User: The target is a MoaD/ThiS family protein from the Terrabacteria group.

Target sequence: MSRVRIPPTLRAETAGEREVEASGRTVRELLDDLMGRFPALRGQLLEDDDLAPFVNVYVEGEDVRTRDGLDTPVDERSQVILLPAMAGG

Starting binder: DALAALSEDDKQDAVRELFDRLVREAFRLLRRQARRNGRRRASRRDRLRAFRAGSDVFLRLWRLVESGEFNAETYARDKRRAERAIRRVLAQ

Here is the predicted structure of the unmutated complex.
């Protein structure tokens, strides 16, 4: 499972967890797994089944938008960081 | 120094909190500028540029936490870098 770092502004939606494990071989699958467990995250992270414009996702320190976006591959050693903007989100 | 003494988790939270504060303030200033020009809200382009400026500093500081180099000096340095980038967005 990949480790997903939950920012403070989203922790109410994940029961206060700073980090949550998620299953999937791509960022999309990881987010689908998280949203299945924490449904309120969908409206904060996605817009029309794509990343919301003021949300970045980093895999091992790289912005997925510079790679394959939501199709960016992950493995069980990957660290994933969610960075939503408060005012834009 | 007080920042260097924080736990890794608290350092990471501090980096995120700085990002949130910088972007919120930038959006507030952009909205005020838009109102002075007769618009209801700031352009999406300008908001994305401010968001990117904040995101760049977030990632730099996050890497410093991971490498053990997060302290008051590096925090202040990268905060000022972000503030300058945001002012350039506001000036355009």
């Amino acid at each position: 499972m990949s480790r997903v770092r939950i920012p403070p502004t989203l922790r109410a939606e994940t029961a206060g967890e700073r980090e949550v494990e998620a299953s999937g071989r791509t960022v999309r699958e990881l987010l689908d797994d998280l949203m299945g467990r924490f449904p309120a995250l969908r409206g904060q992270l996605l817009e029309d089944d794509d990343l919301a414009p003021f949300v970045n996702v980093y895999v091992e320190g790289e912005d997925v938008r510079t790679r394959d976006g939501l199709d960016t591959p992950v493995d069980e050693r990957s660290q994933v960081i969610l960075l939503p903007a408060m005012a834009g989100g | 120094d007080a920042l260097a003494a924080l736990s890794e988790d608290d350092k990471q939270d501090a980096v995120r909190e700085l990002f949130d504060r910088l972007v919120r303030e930038a959006f507030r200033l952009l909205r005020r500028q838009a109102r002075r020009n007769g618009r209801r809200r700031a352009s999406r382009r300008d908001r994305l540029r401010a968001f990117r400026a904040g995101s760049d500093v977030f990632l730099r500081l996050w890497r410093l936490v991971e490498s053990g180099e997060f302290n008051a000096e590096t925090y202040a340095r990268d905060k000022r870098r972000a503030e300058r980038a945001i002012r350039r967005v506001l000036a355009q």

Reply: The structures and binding changes are all computed, not measured.

User: Binder Asp9 forms a salt bridge with target Arg5, and touches Arg18 with a backbone hydrogen bond. Is p.Asp9Gln predicted to bind less or more avidly than the starting design?

Reply: Less avidly. Gln9 only grazes Arg18, and binder Asp10 loses its salt bridge to that residue. A neutral amide probably suits this positive patch less well.

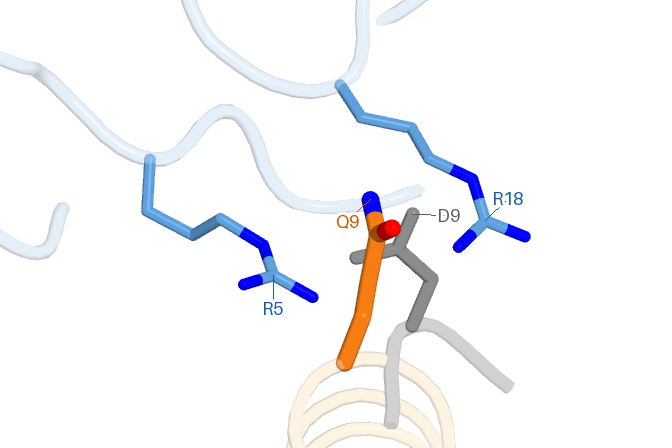
Mutation p.Asp9Gln beside target Arg5 and Arg18, with the old side chain gray, the new orange and target residues blue. The close-ups each come from a single predicted structure, whose polar contacts are dashed; the text counts only contacts that most of the models share.

User: Binder Phe19 rests against target Leu83. True or false: changing it and that same aspartate, with p.Asp9Gly and p.Phe19Asp, weakens predicted binding.

Reply: True, greatly. No reliable bound arrangement emerges. Losing a salt bridge and putting charge against leucine could both contribute.

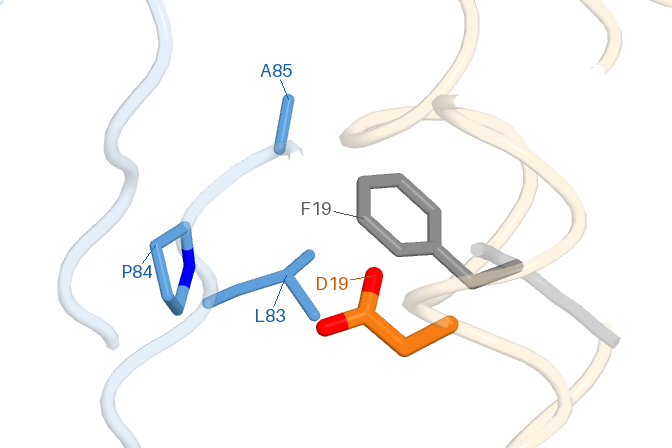
Mutation p.Phe19Asp, overlaid on the earlier pose, near target Leu83, Pro84 and Ala85.

User: Binder Ser55 hydrogen-bonds to target Asn56. Which way does predicted affinity move with p.Ser55Tyr?

Reply: Sharply downward. The binder's placement becomes uncertain, perhaps because tyrosine cannot fit where the small serine does.

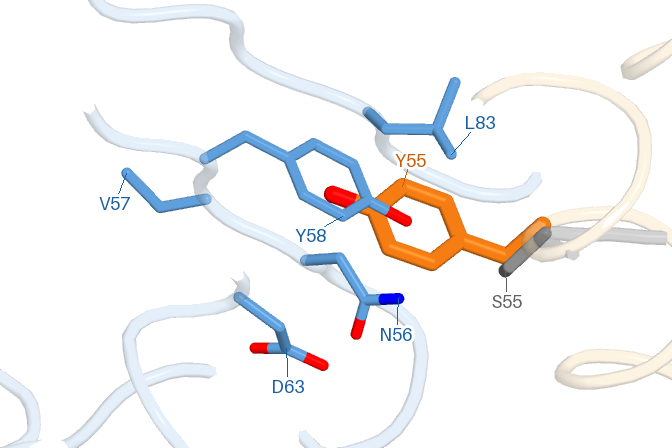
Mutation p.Ser55Tyr, overlaid on the earlier pose, near target Asn56, Tyr58 and Asp63.

User: Binder Phe51, on helix 2, nestles among target Phe54, Val55, Asn56 and Ala85. Does p.Phe51Val reduce affinity?

Reply: Yes, predicted affinity falls steeply, leaving no convincing complex. Valine is hydrophobic but probably too short to fill this space.

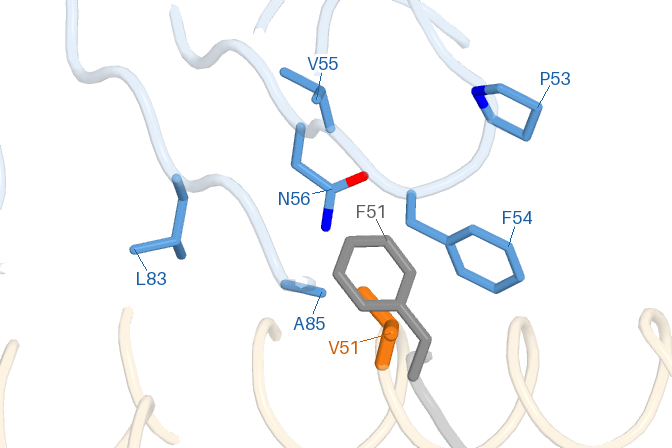
Mutation p.Phe51Val among target Phe54, Val55, Asn56 and Ala85.

User: Binder Arg47 lies against target Phe54. Is p.Arg47Val expected to bind less or more avidly than the running best?

Reply: Less avidly. Val47 still touches Phe54, but binder Arg44 loses target Pro53. Arginine's long side chain may cover the aromatic ring better.

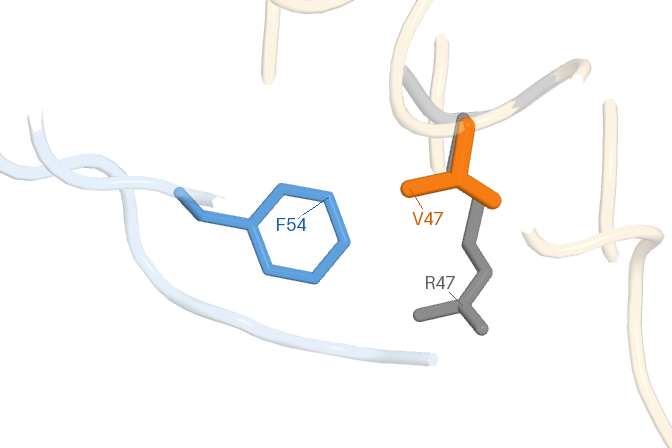
Mutation p.Arg47Val beside target Phe54.

User: Binder Phe58 contacts target Tyr58, Ile81 and Leu83. True or false: p.Phe58Asp binds less tightly in the model.

Reply: True, far less tightly, with no dependable docking. Burying a carboxylate against these hydrophobic strand residues is probably costly.

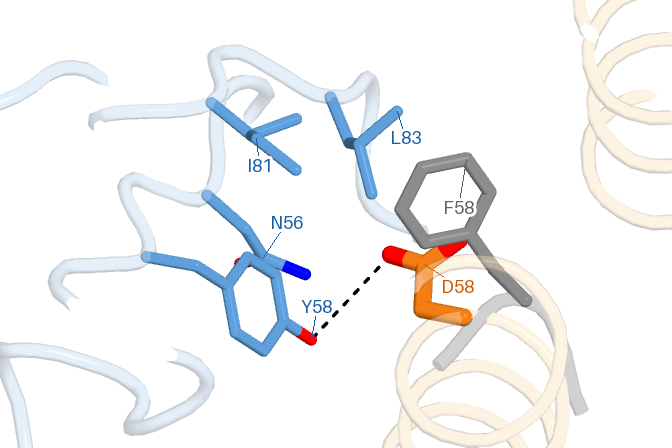
Mutation p.Phe58Asp facing target Tyr58, Ile81 and Leu83.

User: Back at binder Phe51, by target Phe54 and Asn56, where does p.Phe51Gln take predicted affinity?

Reply: Far downward, and the complex is uncertain. Glutamine reaches further than valine, but apparently neither replaces the broad, nonpolar ring.

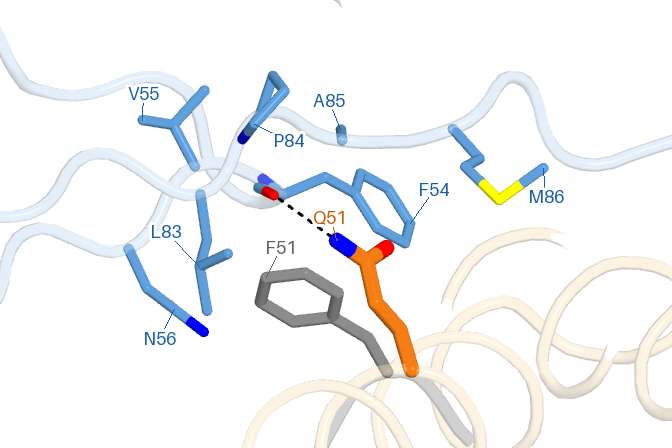
Mutation p.Phe51Gln among target Phe54, Val55, Asn56 and Ala85.

User: Binder Leu59 touches target Tyr58 and Gly61. Does p.Leu59Met lower affinity?

Reply: No, predicted affinity rises, and this variant becomes the running best. Met59 keeps both contacts and adds target Ile81, although binder Asp10 loses its bridge to target Arg18. The longer, flexible chain probably reaches more hydrophobic surface.

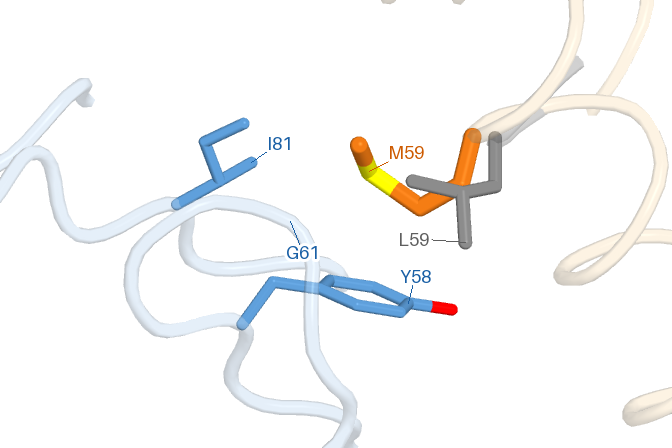
Mutation p.Leu59Met beside target Tyr58, Gly61 and Ile81.

User: Binder Phe58 now touches target Ile81 and Leu83, and binder Trp62 also meets Ile81. With p.Phe58Val and p.Trp62Gly, is modelled binding less or more avid?

Reply: Much less avid. Neither replacement holds a steady contact, and binder Asp9, Phe19 and Arg63 lose interactions too. Removing both rings probably uncovers the hydrophobic patch, though their separate effects are unknown.

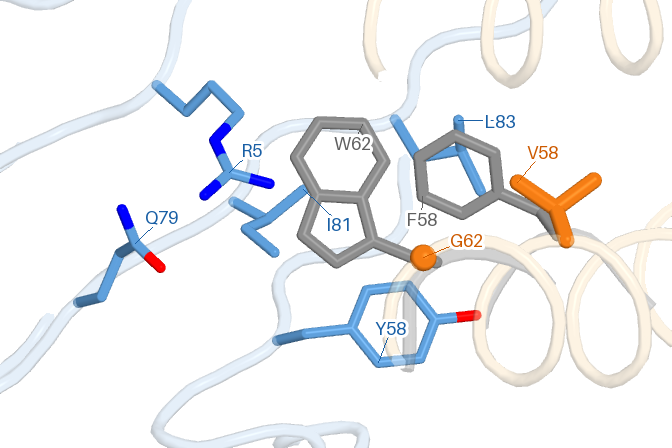
Mutations p.Phe58Val and p.Trp62Gly near target Arg5, Tyr58, Ile81 and Leu83.

User: Binder Asp20 just brushes target Thr9. True or false: p.Asp20Gln loosens predicted binding.

Reply: True. Gln20 skims target Thr9 and Met86. Binder Phe19 loses target Ala85, while binder Asp9, Asp10 and Asp13 gain interactions, so the contacts do not clearly explain the decline.

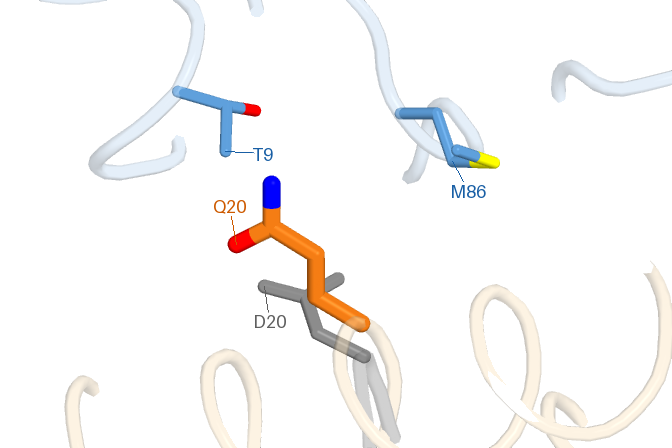
Mutation p.Asp20Gln near target Thr9 and Met86.

User: Binder Phe27 leans on target Phe54, while binder Arg52 has no lasting target partner. Which direction does computed affinity take with p.Phe27Trp and p.Arg52Gln?

Reply: Upward, so both join Met59 in the running best. Trp27 spans target Phe54, Ala85 and Gly88, and Gln52 hydrogen-bonds to target Asn56. The larger ring, the new bond or both could be responsible.

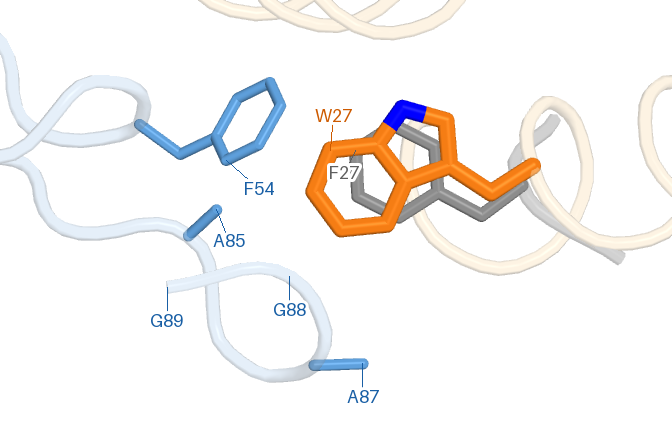
Mutation p.Phe27Trp beside target Phe54, Ala85 and Gly88.

User: Binder Phe19 now meets target Leu83 and Ala85, and binder Phe51 retains its original partners. Do p.Phe19Leu and p.Phe51Gln reduce affinity?

Reply: Yes, a large drop is predicted, with no trustworthy placement. Gln51 is already damaging alone, so this says little about Leu19.

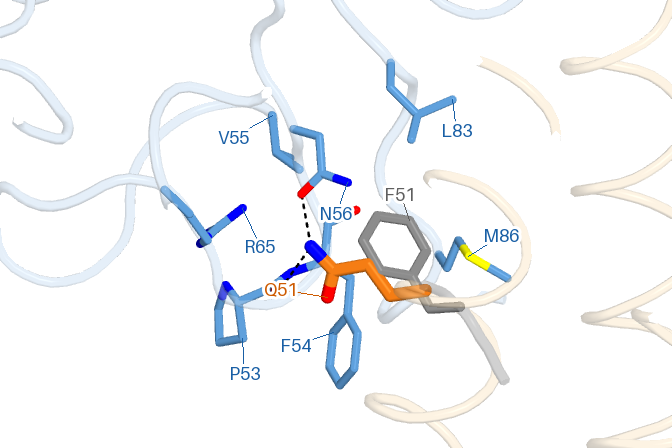
Mutation p.Phe51Gln in the double variant, near target Phe54, Val55 and Asn56.

User: Does p.Trp27Ile, replacing the binder ring against target Phe54, Ala85 and Gly88, give less or more avid predicted binding?

Reply: Less avid. Ile27 retains only a glancing contact with Gly88. Since binder Gln52 remains, this suggests the ring's reach matters in its own right.

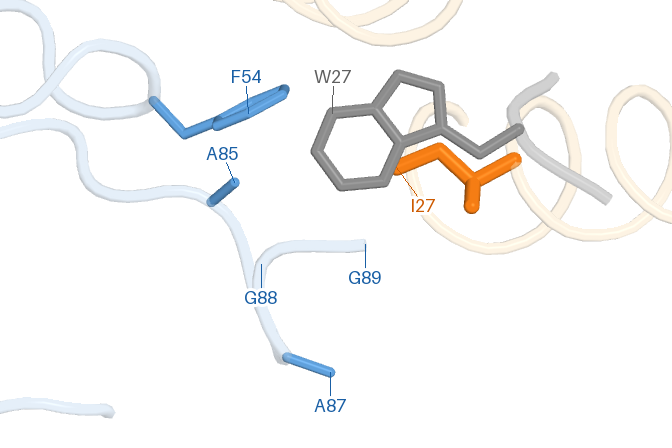
Mutation p.Trp27Ile near target Phe54, Ala85 and Gly88.

User: Binder Asp20 now rests on target Met86. True or false: p.Asp20Pro is expected to bind less tightly.

Reply: True, by a wide margin, and the binding geometry is unresolved. Proline lacks the backbone hydrogen-bond donor that helices use, so it may distort helix 1.

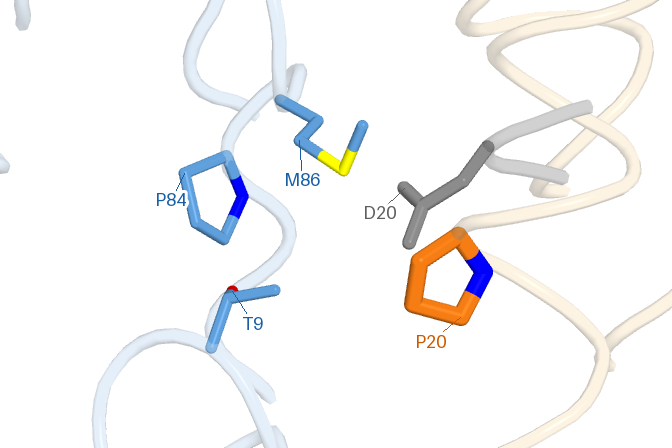
Mutation p.Asp20Pro, overlaid on the earlier pose, near target Thr9, Pro84 and Met86.

User: Binder Phe51 still sits by target Phe54 and Ala85, while binder Ser55 hydrogen-bonds to target Asn56 and, through a backbone bond, Tyr58. How does predicted affinity move with p.Phe51Ile and p.Ser55Leu?

Reply: Steeply downward, without a credible complex. Losing the ring or crowding the serine's site could each explain it.

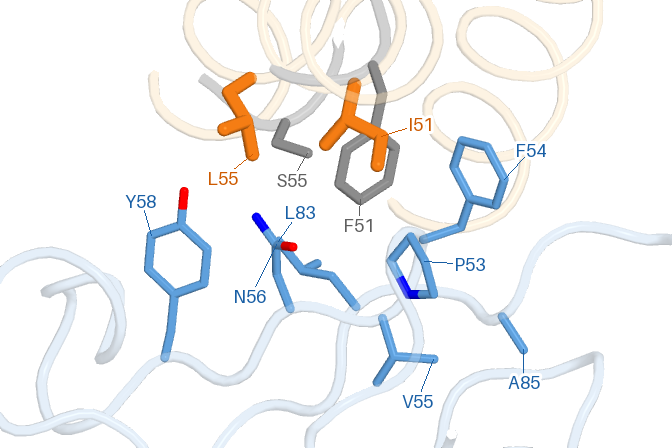
Mutations p.Phe51Ile and p.Ser55Leu near target Phe54, Asn56, Tyr58 and Ala85.

User: Binder Asp13 forms salt bridges with target Arg11 and Arg18, and binder Trp27 covers target Phe54, Ala85 and Gly88. Do p.Asp13Trp and p.Trp27Phe lower affinity?

Reply: Yes, substantially in the model, which cannot place the binder reliably. Earlier designs dock with Phe27, so losing the aspartate's charge pairing is the likelier cause, though it is not isolated.

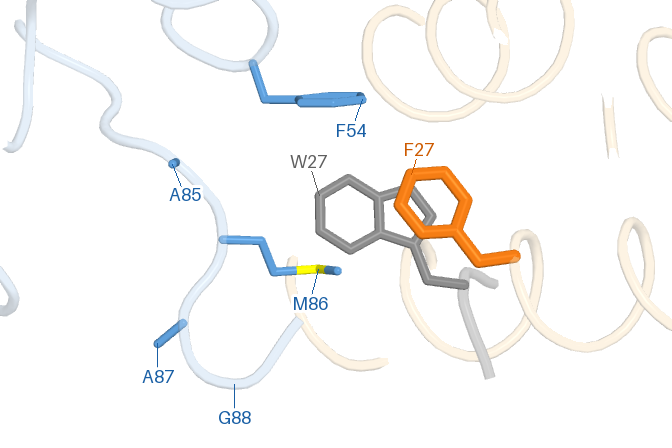
Mutation p.Trp27Phe near target Phe54, Ala85 and Gly88.

User: Binder Arg16 touches target Pro7, Pro8 and Leu83 and hydrogen-bonds to the Pro84 backbone. Is p.Arg16Phe predicted to bind less or more avidly?

Reply: Far more avidly, making it the running best. Phe16 gives up the hydrogen bond, keeps the other contacts and adds target Arg5 and Ile81. A ring probably suits this largely nonpolar site, and it removes a positive charge near Arg5.

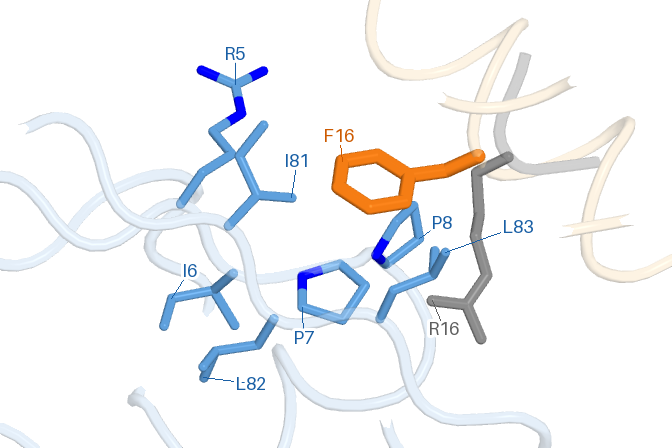
Mutation p.Arg16Phe among target Arg5, Pro7, Pro8, Ile81 and Leu83.

User: Which design is best overall?

Reply: The one carrying p.Arg16Phe, p.Phe27Trp, p.Arg52Gln and p.Leu59Met, with predicted binding far better than at the start.

Final binder: DALAALSEDDKQDAVFELFDRLVREAWRLLRRQARRNGRRRASRRDRLRAFQAGSDVFMRLWRLVESGEFNAETYARDKRRAERAIRRVLAQ

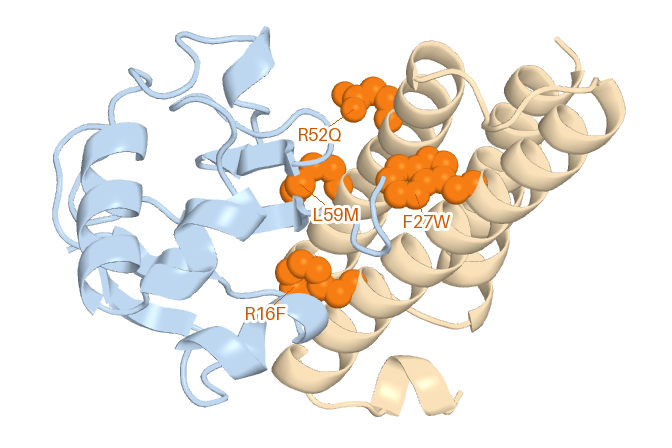
The final complex, with the target pale blue, the binder pale orange and the mutated side chains as orange spheres.

User: What does this target want from a binder?

Reply: The predictions favor broad hydrophobic coverage. Binder Phe16, Phe19, Phe58, Trp62 and flexible Met59 cover the surface around target Ile81 and Leu83. Binder Phe51 and Trp27 supply rings against target Phe54 and Ala85, with the long Arg47 alongside.

They also favor acidic binder residues at 9 and probably 13, facing target Arg5, Arg11 and Arg18, and a small polar Ser55 at target Asn56, where binder Gln52 may help. They argue against shrinking the interface aromatics, placing charge on the hydrophobic patch, adding bulk at binder position 55, or putting proline within helix 1.